The target is a helix-turn-helix domain-containing protein from Gammaproteobacteria.

Target sequence: MSNQESYLRLLSESGLTQAQSAELITAVTQRPCSVRTVRSWLADSTKPSARPCPDWAIAALTKGITELSNT

Starting antibody Fv, with heavy chain (HC) and light chain (LC) each numbered sequentially: VH: QVQLQQSGAELVRPGTSVKMSCKAAGYTDINQTIGWIKQRPGHGLEWIGDIDIANGYTNYNEKFKVKATLTADTSSVTAYMQLSSLTSEDSAIYYCTRTKLGMPVYWGQGTLVTVSA VL: DIVMTQSPSSLAMSVGQKVTLSCKSSQSLLSSVLRINWLAWYQQKPGQSPKMLVYFASKRASGVPDRFIGSGSGTDFTLTISSVQAEDLADYFCQQAYSEPWTFGAGTKLELK

All structures and binding effects described here were computed, and none is an experimental measurement.

## Variant 1: HC K100->H

HC K100, in CDR-H3, lay against target E67 and N70 and hydrogen-bonded to the N70 backbone. Replacing it with histidine was predicted to weaken binding greatly, and the starting design was kept. The variant could not be placed reliably on the target, so its contacts were unknown. Histidine is shorter, stiffer and mostly uncharged, and it probably could neither reach that backbone nor complement the acidic E67 as lysine did.

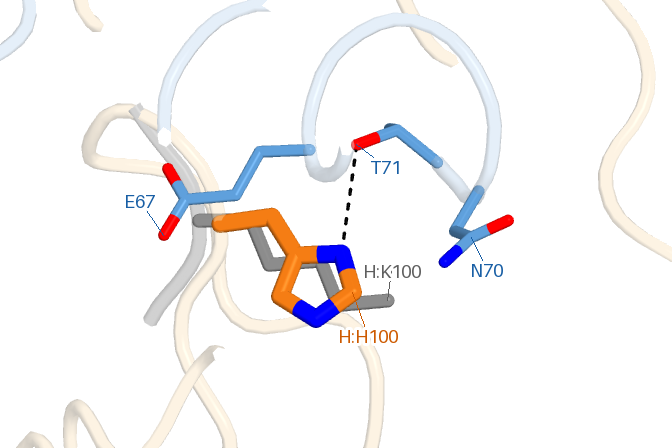
HC K100->H beside target E67, N70 and T71, with the old side chain in gray, the new one in orange and target residues in blue. Dashes in these pictures mark polar contacts in a single prediction; some don't hold up in repeat predictions, and the text doesn't count them.

## Variant 2: LC L34->F

LC L34, in CDR-L1, rested against Q20 and E23 on a target helix. With phenylalanine there, predicted affinity was far lower, and the replacement was dropped. No dependable binding geometry emerged. Both side chains are hydrophobic, which suggested a problem of shape: a broad, flat ring may not fit where a branched leucine did.

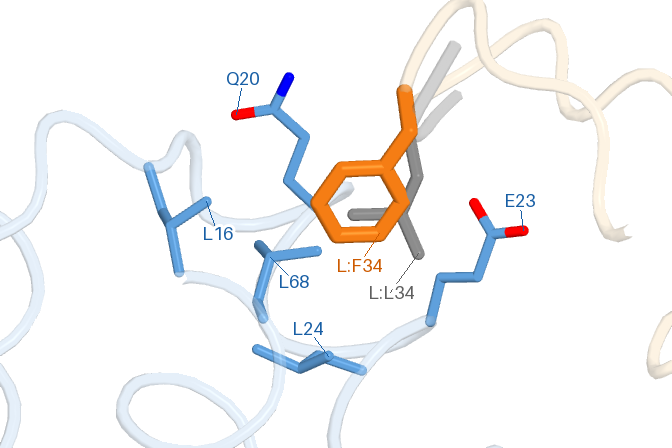
LC L34->F with target L16, Q20, E23, L24 and L68.

## Variant 3: LC Y55->D

The framework residue LC Y55 leaned on T71, the last residue of the target sequence. Aspartate left predicted affinity essentially unchanged, so the starting design stood. D55 only grazed T71, while HC N59 picked up a contact with target Q30. Either the ring's contact with the chain end was worth little, or the gain elsewhere offset its loss.

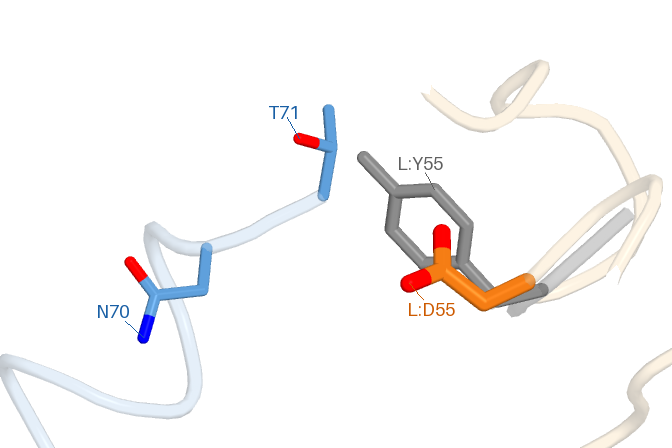
LC Y55->D near target N70 and T71.

## Variant 4: LC L34->M + LC I36->W + LC F56->P

In CDR-L1, LC L34 contacted target Q20 and E23, and LC I36 just brushed target L68. LC F56, in CDR-L2, sat against that same leucine. Together the replacements were predicted to weaken binding severely, and none was retained. The complex was too uncertain to interpret. Tryptophan might have crowded the interface, proline removed an aromatic contact and restricted the backbone, and methionine altered the shape at position 34, but their effects could not be separated.

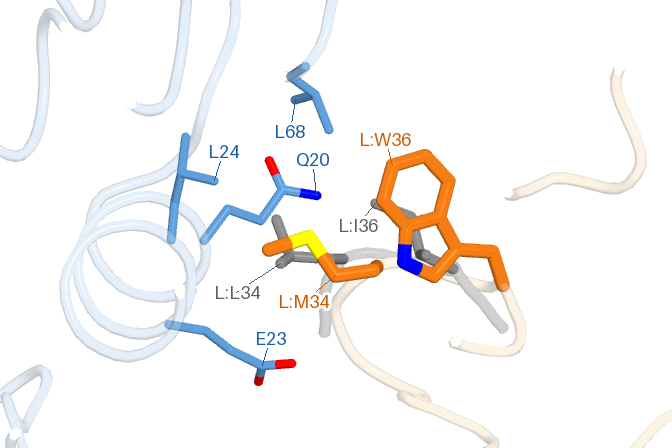
LC L34->M and LC I36->W, laid onto the earlier design's pose, with target Q20, E23, L24 and L68.

## Variant 5: HC Q32->Y + LC V33->T + LC F56->Y

HC Q32, in CDR-H1, had no consistent partner on the target. LC V33, in CDR-L1, lay along target A19, Q20 and E23, its backbone hydrogen-bonded to Q20, and LC F56 contacted target L68. This combination was predicted to strengthen binding and became the best design so far, with all three replacements carried forward.

LC T33 kept the valine's contacts and added a hydrogen bond to E23. LC Y56 hydrogen-bonded to the L68 backbone, and HC Y32 lightly touched target K63. Both light-chain replacements supplied a hydroxyl while largely preserving shape, a plausible way to satisfy nearby polar groups without disturbing the fit. This variant alone could not show which replacement mattered.

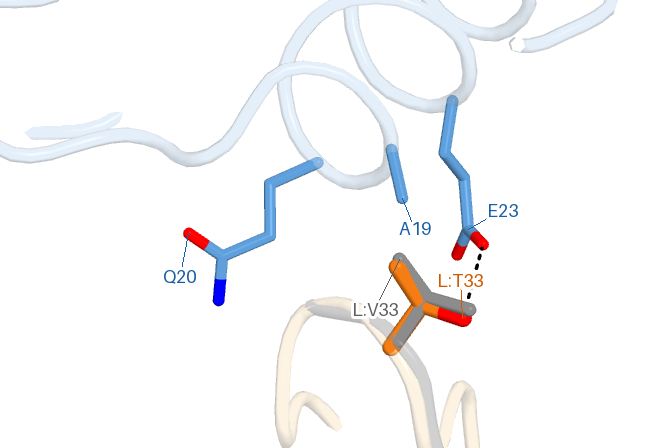
LC V33->T with target A19, Q20 and E23.

## Variant 6: HC R98->E + LC T33->R + LC L34->Y

In the best design so far, HC R98 of CDR-H3 formed a salt bridge with target E67, while LC T33 and L34 held the target helix around Q20 and E23. Predicted affinity fell sharply, and the variant was set aside.

The antibody adopted a different pose. HC E98 had no steady partner, LC R33 formed a salt bridge with target E13, and LC Y34 lay against target E13, S14, I65 and S69. Both light-chain residues also made main-chain hydrogen bonds with E13. Reversing the charge opposite E67 while enlarging both CDR-L1 side chains probably made the original arrangement untenable, and the new contacts did not make up for it.

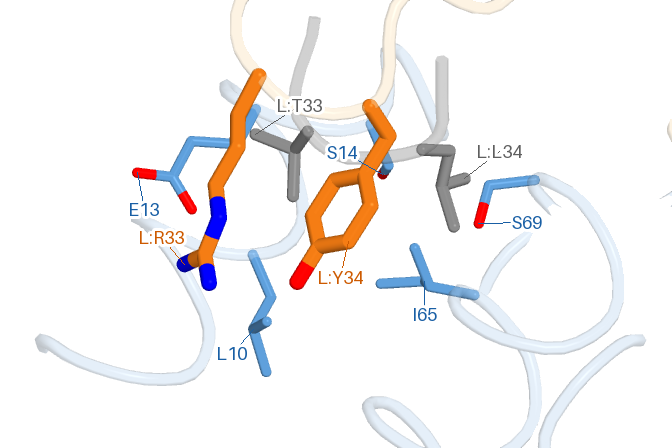
LC L34->Y and LC T33->R, with the old binder laid onto the new pose, near target L10, E13, S14, I65 and S69.

## Variant 7: LC L34->Q

LC L34 still lay against target Q20 and E23. Glutamine was predicted to weaken binding drastically and was not adopted. The variant had no well-defined position on the target. Although its neighbors were polar, leucine probably used their aliphatic portions as a hydrophobic surface, which an amide would suit poorly. Together with the phenylalanine result, this suggested that both shape and nonpolar character mattered.

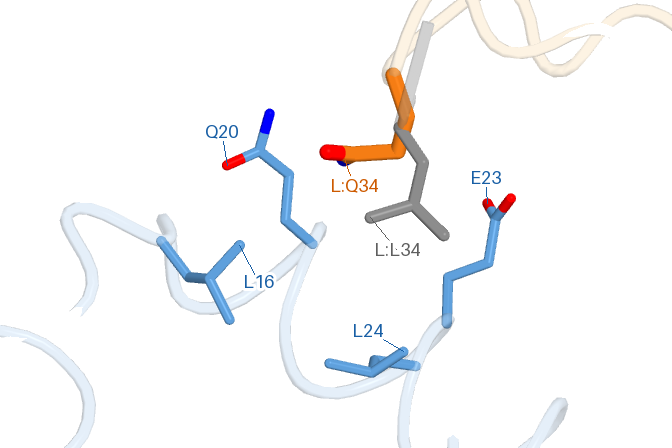
LC L34->Q, laid onto the earlier design's pose, with target L16, Q20, E23 and L24.

## Variant 8: LC T33->V

LC T33 contacted target A19, Q20 and E23, hydrogen-bonding to Q20 through its backbone and to E23 through its side chain. Restoring valine made no appreciable difference to predicted affinity, and threonine stayed. V33 kept everything except the bond to E23. That bond thus seemed to add little, perhaps because an exposed glutamate is already well satisfied by water, and it was unlikely to explain the gain in variant 5 by itself.

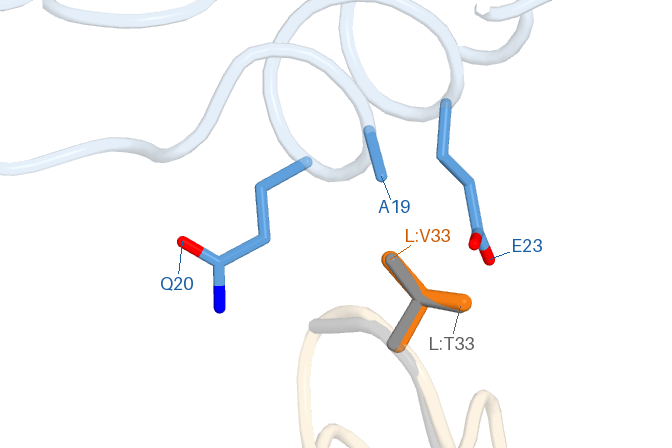
LC T33->V with target A19, Q20 and E23.

## Variant 9: HC Y57->D + HC L101->Y + LC L34->F

HC Y57, in CDR-H2, skimmed target T29 and R31. HC L101, in CDR-H3, nestled among target L24, A27, V28, E67 and L68, with a backbone hydrogen bond to E67, and LC L34 contacted target Q20 and E23. Predicted affinity was much lower, leaving the best design so far unchanged. No trustworthy complex was obtained. Tyrosine may have been too bulky for the hydrophobic patch around HC L101, but LC L34->F had been very damaging alone and could have accounted for the whole loss.

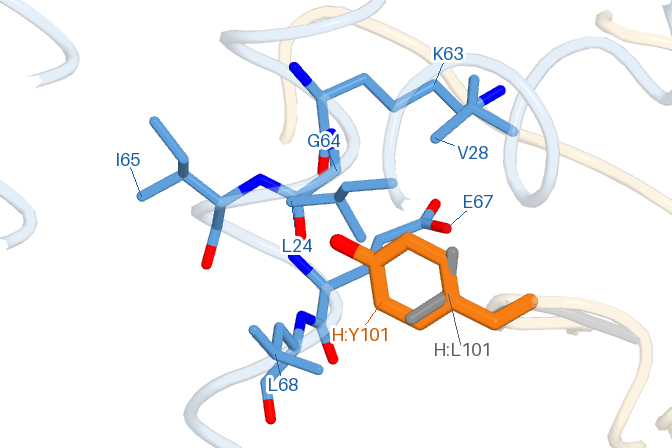
HC L101->Y, laid onto the earlier design's pose, with target L24, V28, K63, G64, I65, E67 and L68.

## Variant 10: HC Y32->W + LC T33->S + LC Y56->N

HC Y32 was in marginal contact with target K63, LC T33 lay along target A19, Q20 and E23, and LC Y56 hydrogen-bonded to the backbone of target L68. The set was predicted neither to strengthen nor to weaken binding noticeably, and it was not carried forward.

HC W32 remained marginal, and LC N56 had no regular contact. LC S33 stayed against the helix, and the backbones of LC S32, S33 and L34 all gained hydrogen bonds to E23, as did the S32 side chain. This closer engagement of CDR-L1 may have compensated for the loss at L68.

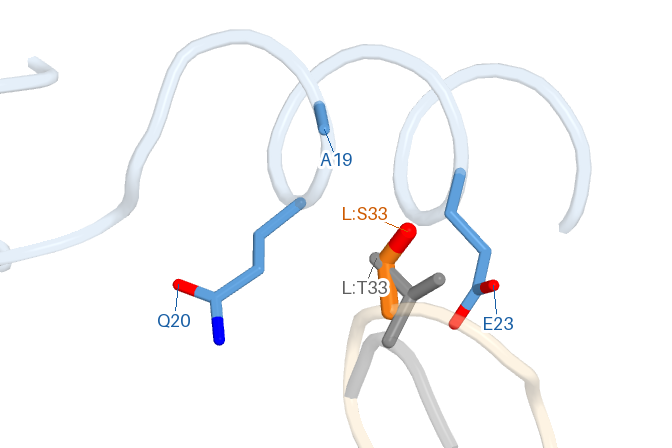
LC T33->S with target A19, Q20 and E23.

## Variant 11: HC R98->S + LC L34->R + LC S62->T

HC R98 paired with target E67, LC L34 rested on target Q20 and E23, and LC S62, in CDR-L2, had only a glancing contact with target T71. A large drop in predicted affinity followed, and the replacements were discarded. The binding mode was left unresolved. Serine could not maintain the salt bridge, and arginine put a long, charged side chain where leucine seemed to be needed, despite the nearby E23. Either could have been responsible.

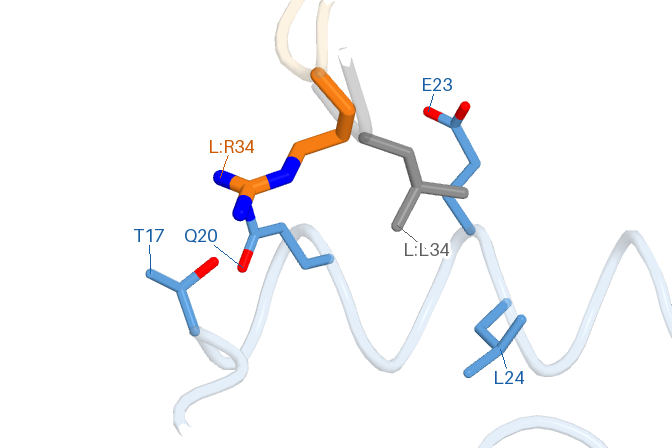
LC L34->R, laid onto the earlier design's pose, with target T17, Q20, E23 and L24.

## Variant 12: HC K100->L

HC K100 lay against target E67 and hydrogen-bonded to the backbone of target N70. Leucine was predicted to weaken binding substantially, so lysine remained.

L100 contacted target E67, N70 and T71, and LC Y55 gained a hydrogen bond to the T71 backbone. However, the lysine's hydrogen bond disappeared, along with the HC R98 salt bridge to E67, the HC L101 contact with target V28 and the LC Y56 bond to target L68. As with histidine, the likely explanation was that this site needed a long, positively charged donor, which may also have kept neighboring contacts aligned.

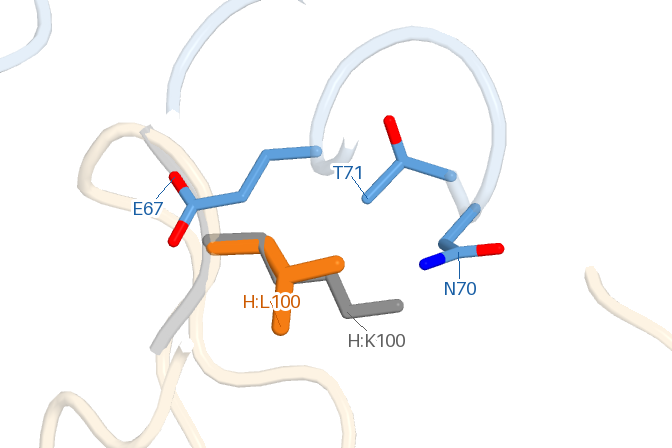
HC K100->L with target E67, N70 and T71.

## Variant 13: LC E100->R

LC E100, in CDR-L3, lay against Q30 in a target loop. Predicted affinity was higher with arginine, and this variant became the best design so far.

R100 kept the contact, and both its backbone and that of LC Y98 now hydrogen-bonded to Q30. HC L101, meanwhile, lost touch with target L24 and A27. The arginine formed no salt bridge, so the contacts did not directly explain the benefit of reversing the charge. It may have let CDR-L3 settle more favorably against the loop.

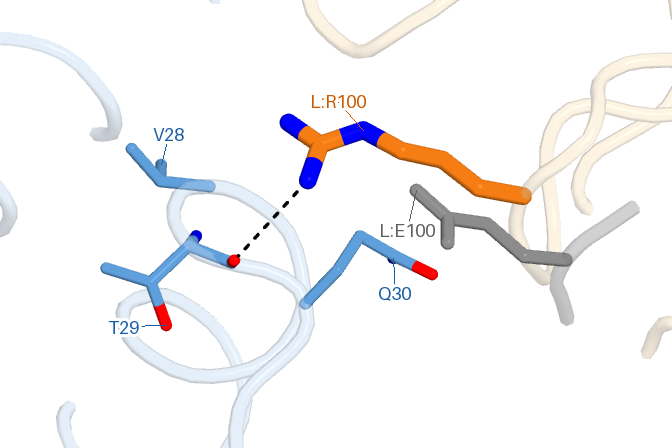
LC E100->R with target V28, T29 and Q30.

## Variant 14: HC L101->Y + LC Y56->F + LC W102->F

HC L101 contacted target V28, E67 and L68, with its backbone bonded to E67. LC Y56 both touched L68 and hydrogen-bonded to its backbone, and LC W102, in CDR-L3, lay against target Q30. These replacements were predicted to weaken binding considerably, and none was kept. Their contacts could not be determined with confidence. Phenylalanine at LC 56 had been accommodated in the starting design, so crowding at HC 101 or the smaller ring at LC 102 seemed likelier causes, though neither was tested alone.

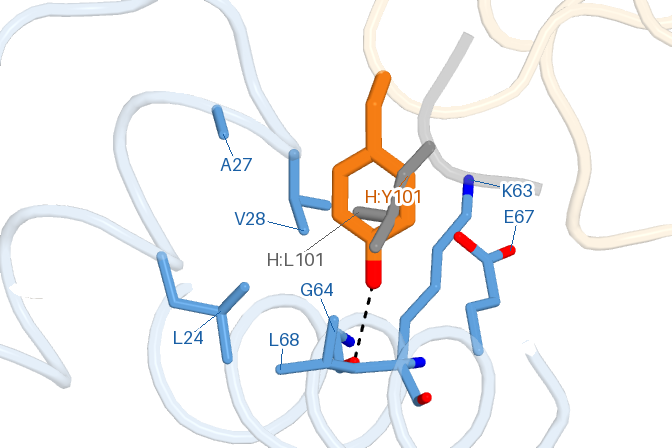
HC L101->Y with target L24, A27, V28, K63, G64, E67 and L68.

## Variant 15: LC L34->F

In the best design so far, LC L34 reached target L24 as well as Q20 and E23. Phenylalanine again gave far lower predicted affinity and was rejected.

This time the complex was interpretable. F34 kept those contacts and extended to target L16 and L68. HC N59 and Y60 engaged target Q30, and HC L101 regained L24. Against that, LC W38 lost its contact with target A27, and LC Y56 and Y98 lost their hydrogen bonds to L68 and Q30, respectively. The larger ring apparently gained surface by displacing the rest of the interface.

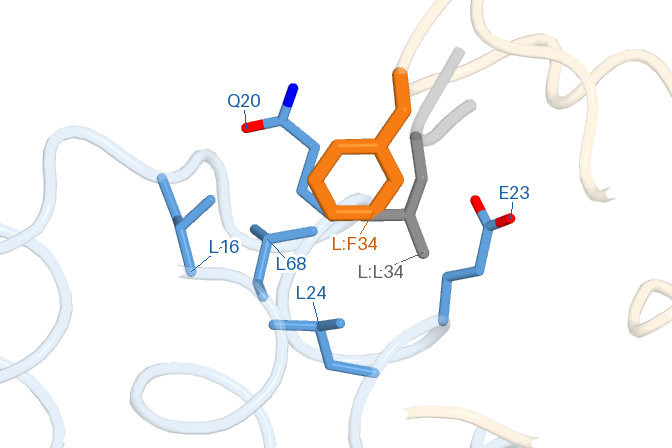
LC L34->F with target L16, Q20, E23, L24 and L68.

## What the predictions favor

The best design overall was variant 13, which carried HC Q32->Y + LC V33->T + LC F56->Y + LC E100->R. Its predicted affinity was higher than that of the starting design, and its interface was modelled with confidence.

Final sequence: VH: QVQLQQSGAELVRPGTSVKMSCKAAGYTDINYTIGWIKQRPGHGLEWIGDIDIANGYTNYNEKFKVKATLTADTSSVTAYMQLSSLTSEDSAIYYCTRTKLGMPVYWGQGTLVTVSA VL: DIVMTQSPSSLAMSVGQKVTLSCKSSQSLLSSTLRINWLAWYQQKPGQSPKMLVYYASKRASGVPDRFIGSGSGTDFTLTISSVQAEDLADYFCQQAYSRPWTFGAGTKLELK

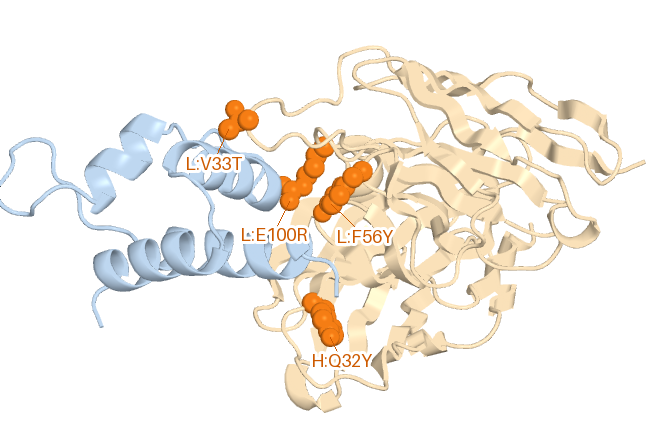
The whole final complex, with the target in pale blue, the binder in pale orange and side chains that differ from the start as orange spheres.

Along the target helix bearing Q20, E23 and L24, the predictions favored leucine at LC 34, where every variant with another residue fared far worse. Next to it they accepted a small side chain at LC 33, whether valine, threonine or, in combination, serine. LC S31 hydrogen-bonded to target E23, and LC W38 covered target A27.

Around target E67 and N70, they favored lysine at HC 100. They were also consistent with keeping arginine at HC 98 and leucine at HC 101 against target V28 and L68, although those positions were changed only in combinations. Target K63 was met by an acidic HC D52 and a hydrogen-bonding HC T33, neither of which was varied. Target L68 was partnered by tyrosine at LC 56, whose individual contribution remained uncertain.

At target Q30, arginine was preferred to glutamate at LC 100, flanked by the LC Y98 backbone and the LC W102 ring. LC 55, by the target's chain end, was more forgiving. The predictions argued against aromatic or polar residues at LC 34, against giving up the lysine at HC 100, and against extra contacts won at the expense of the surrounding interface.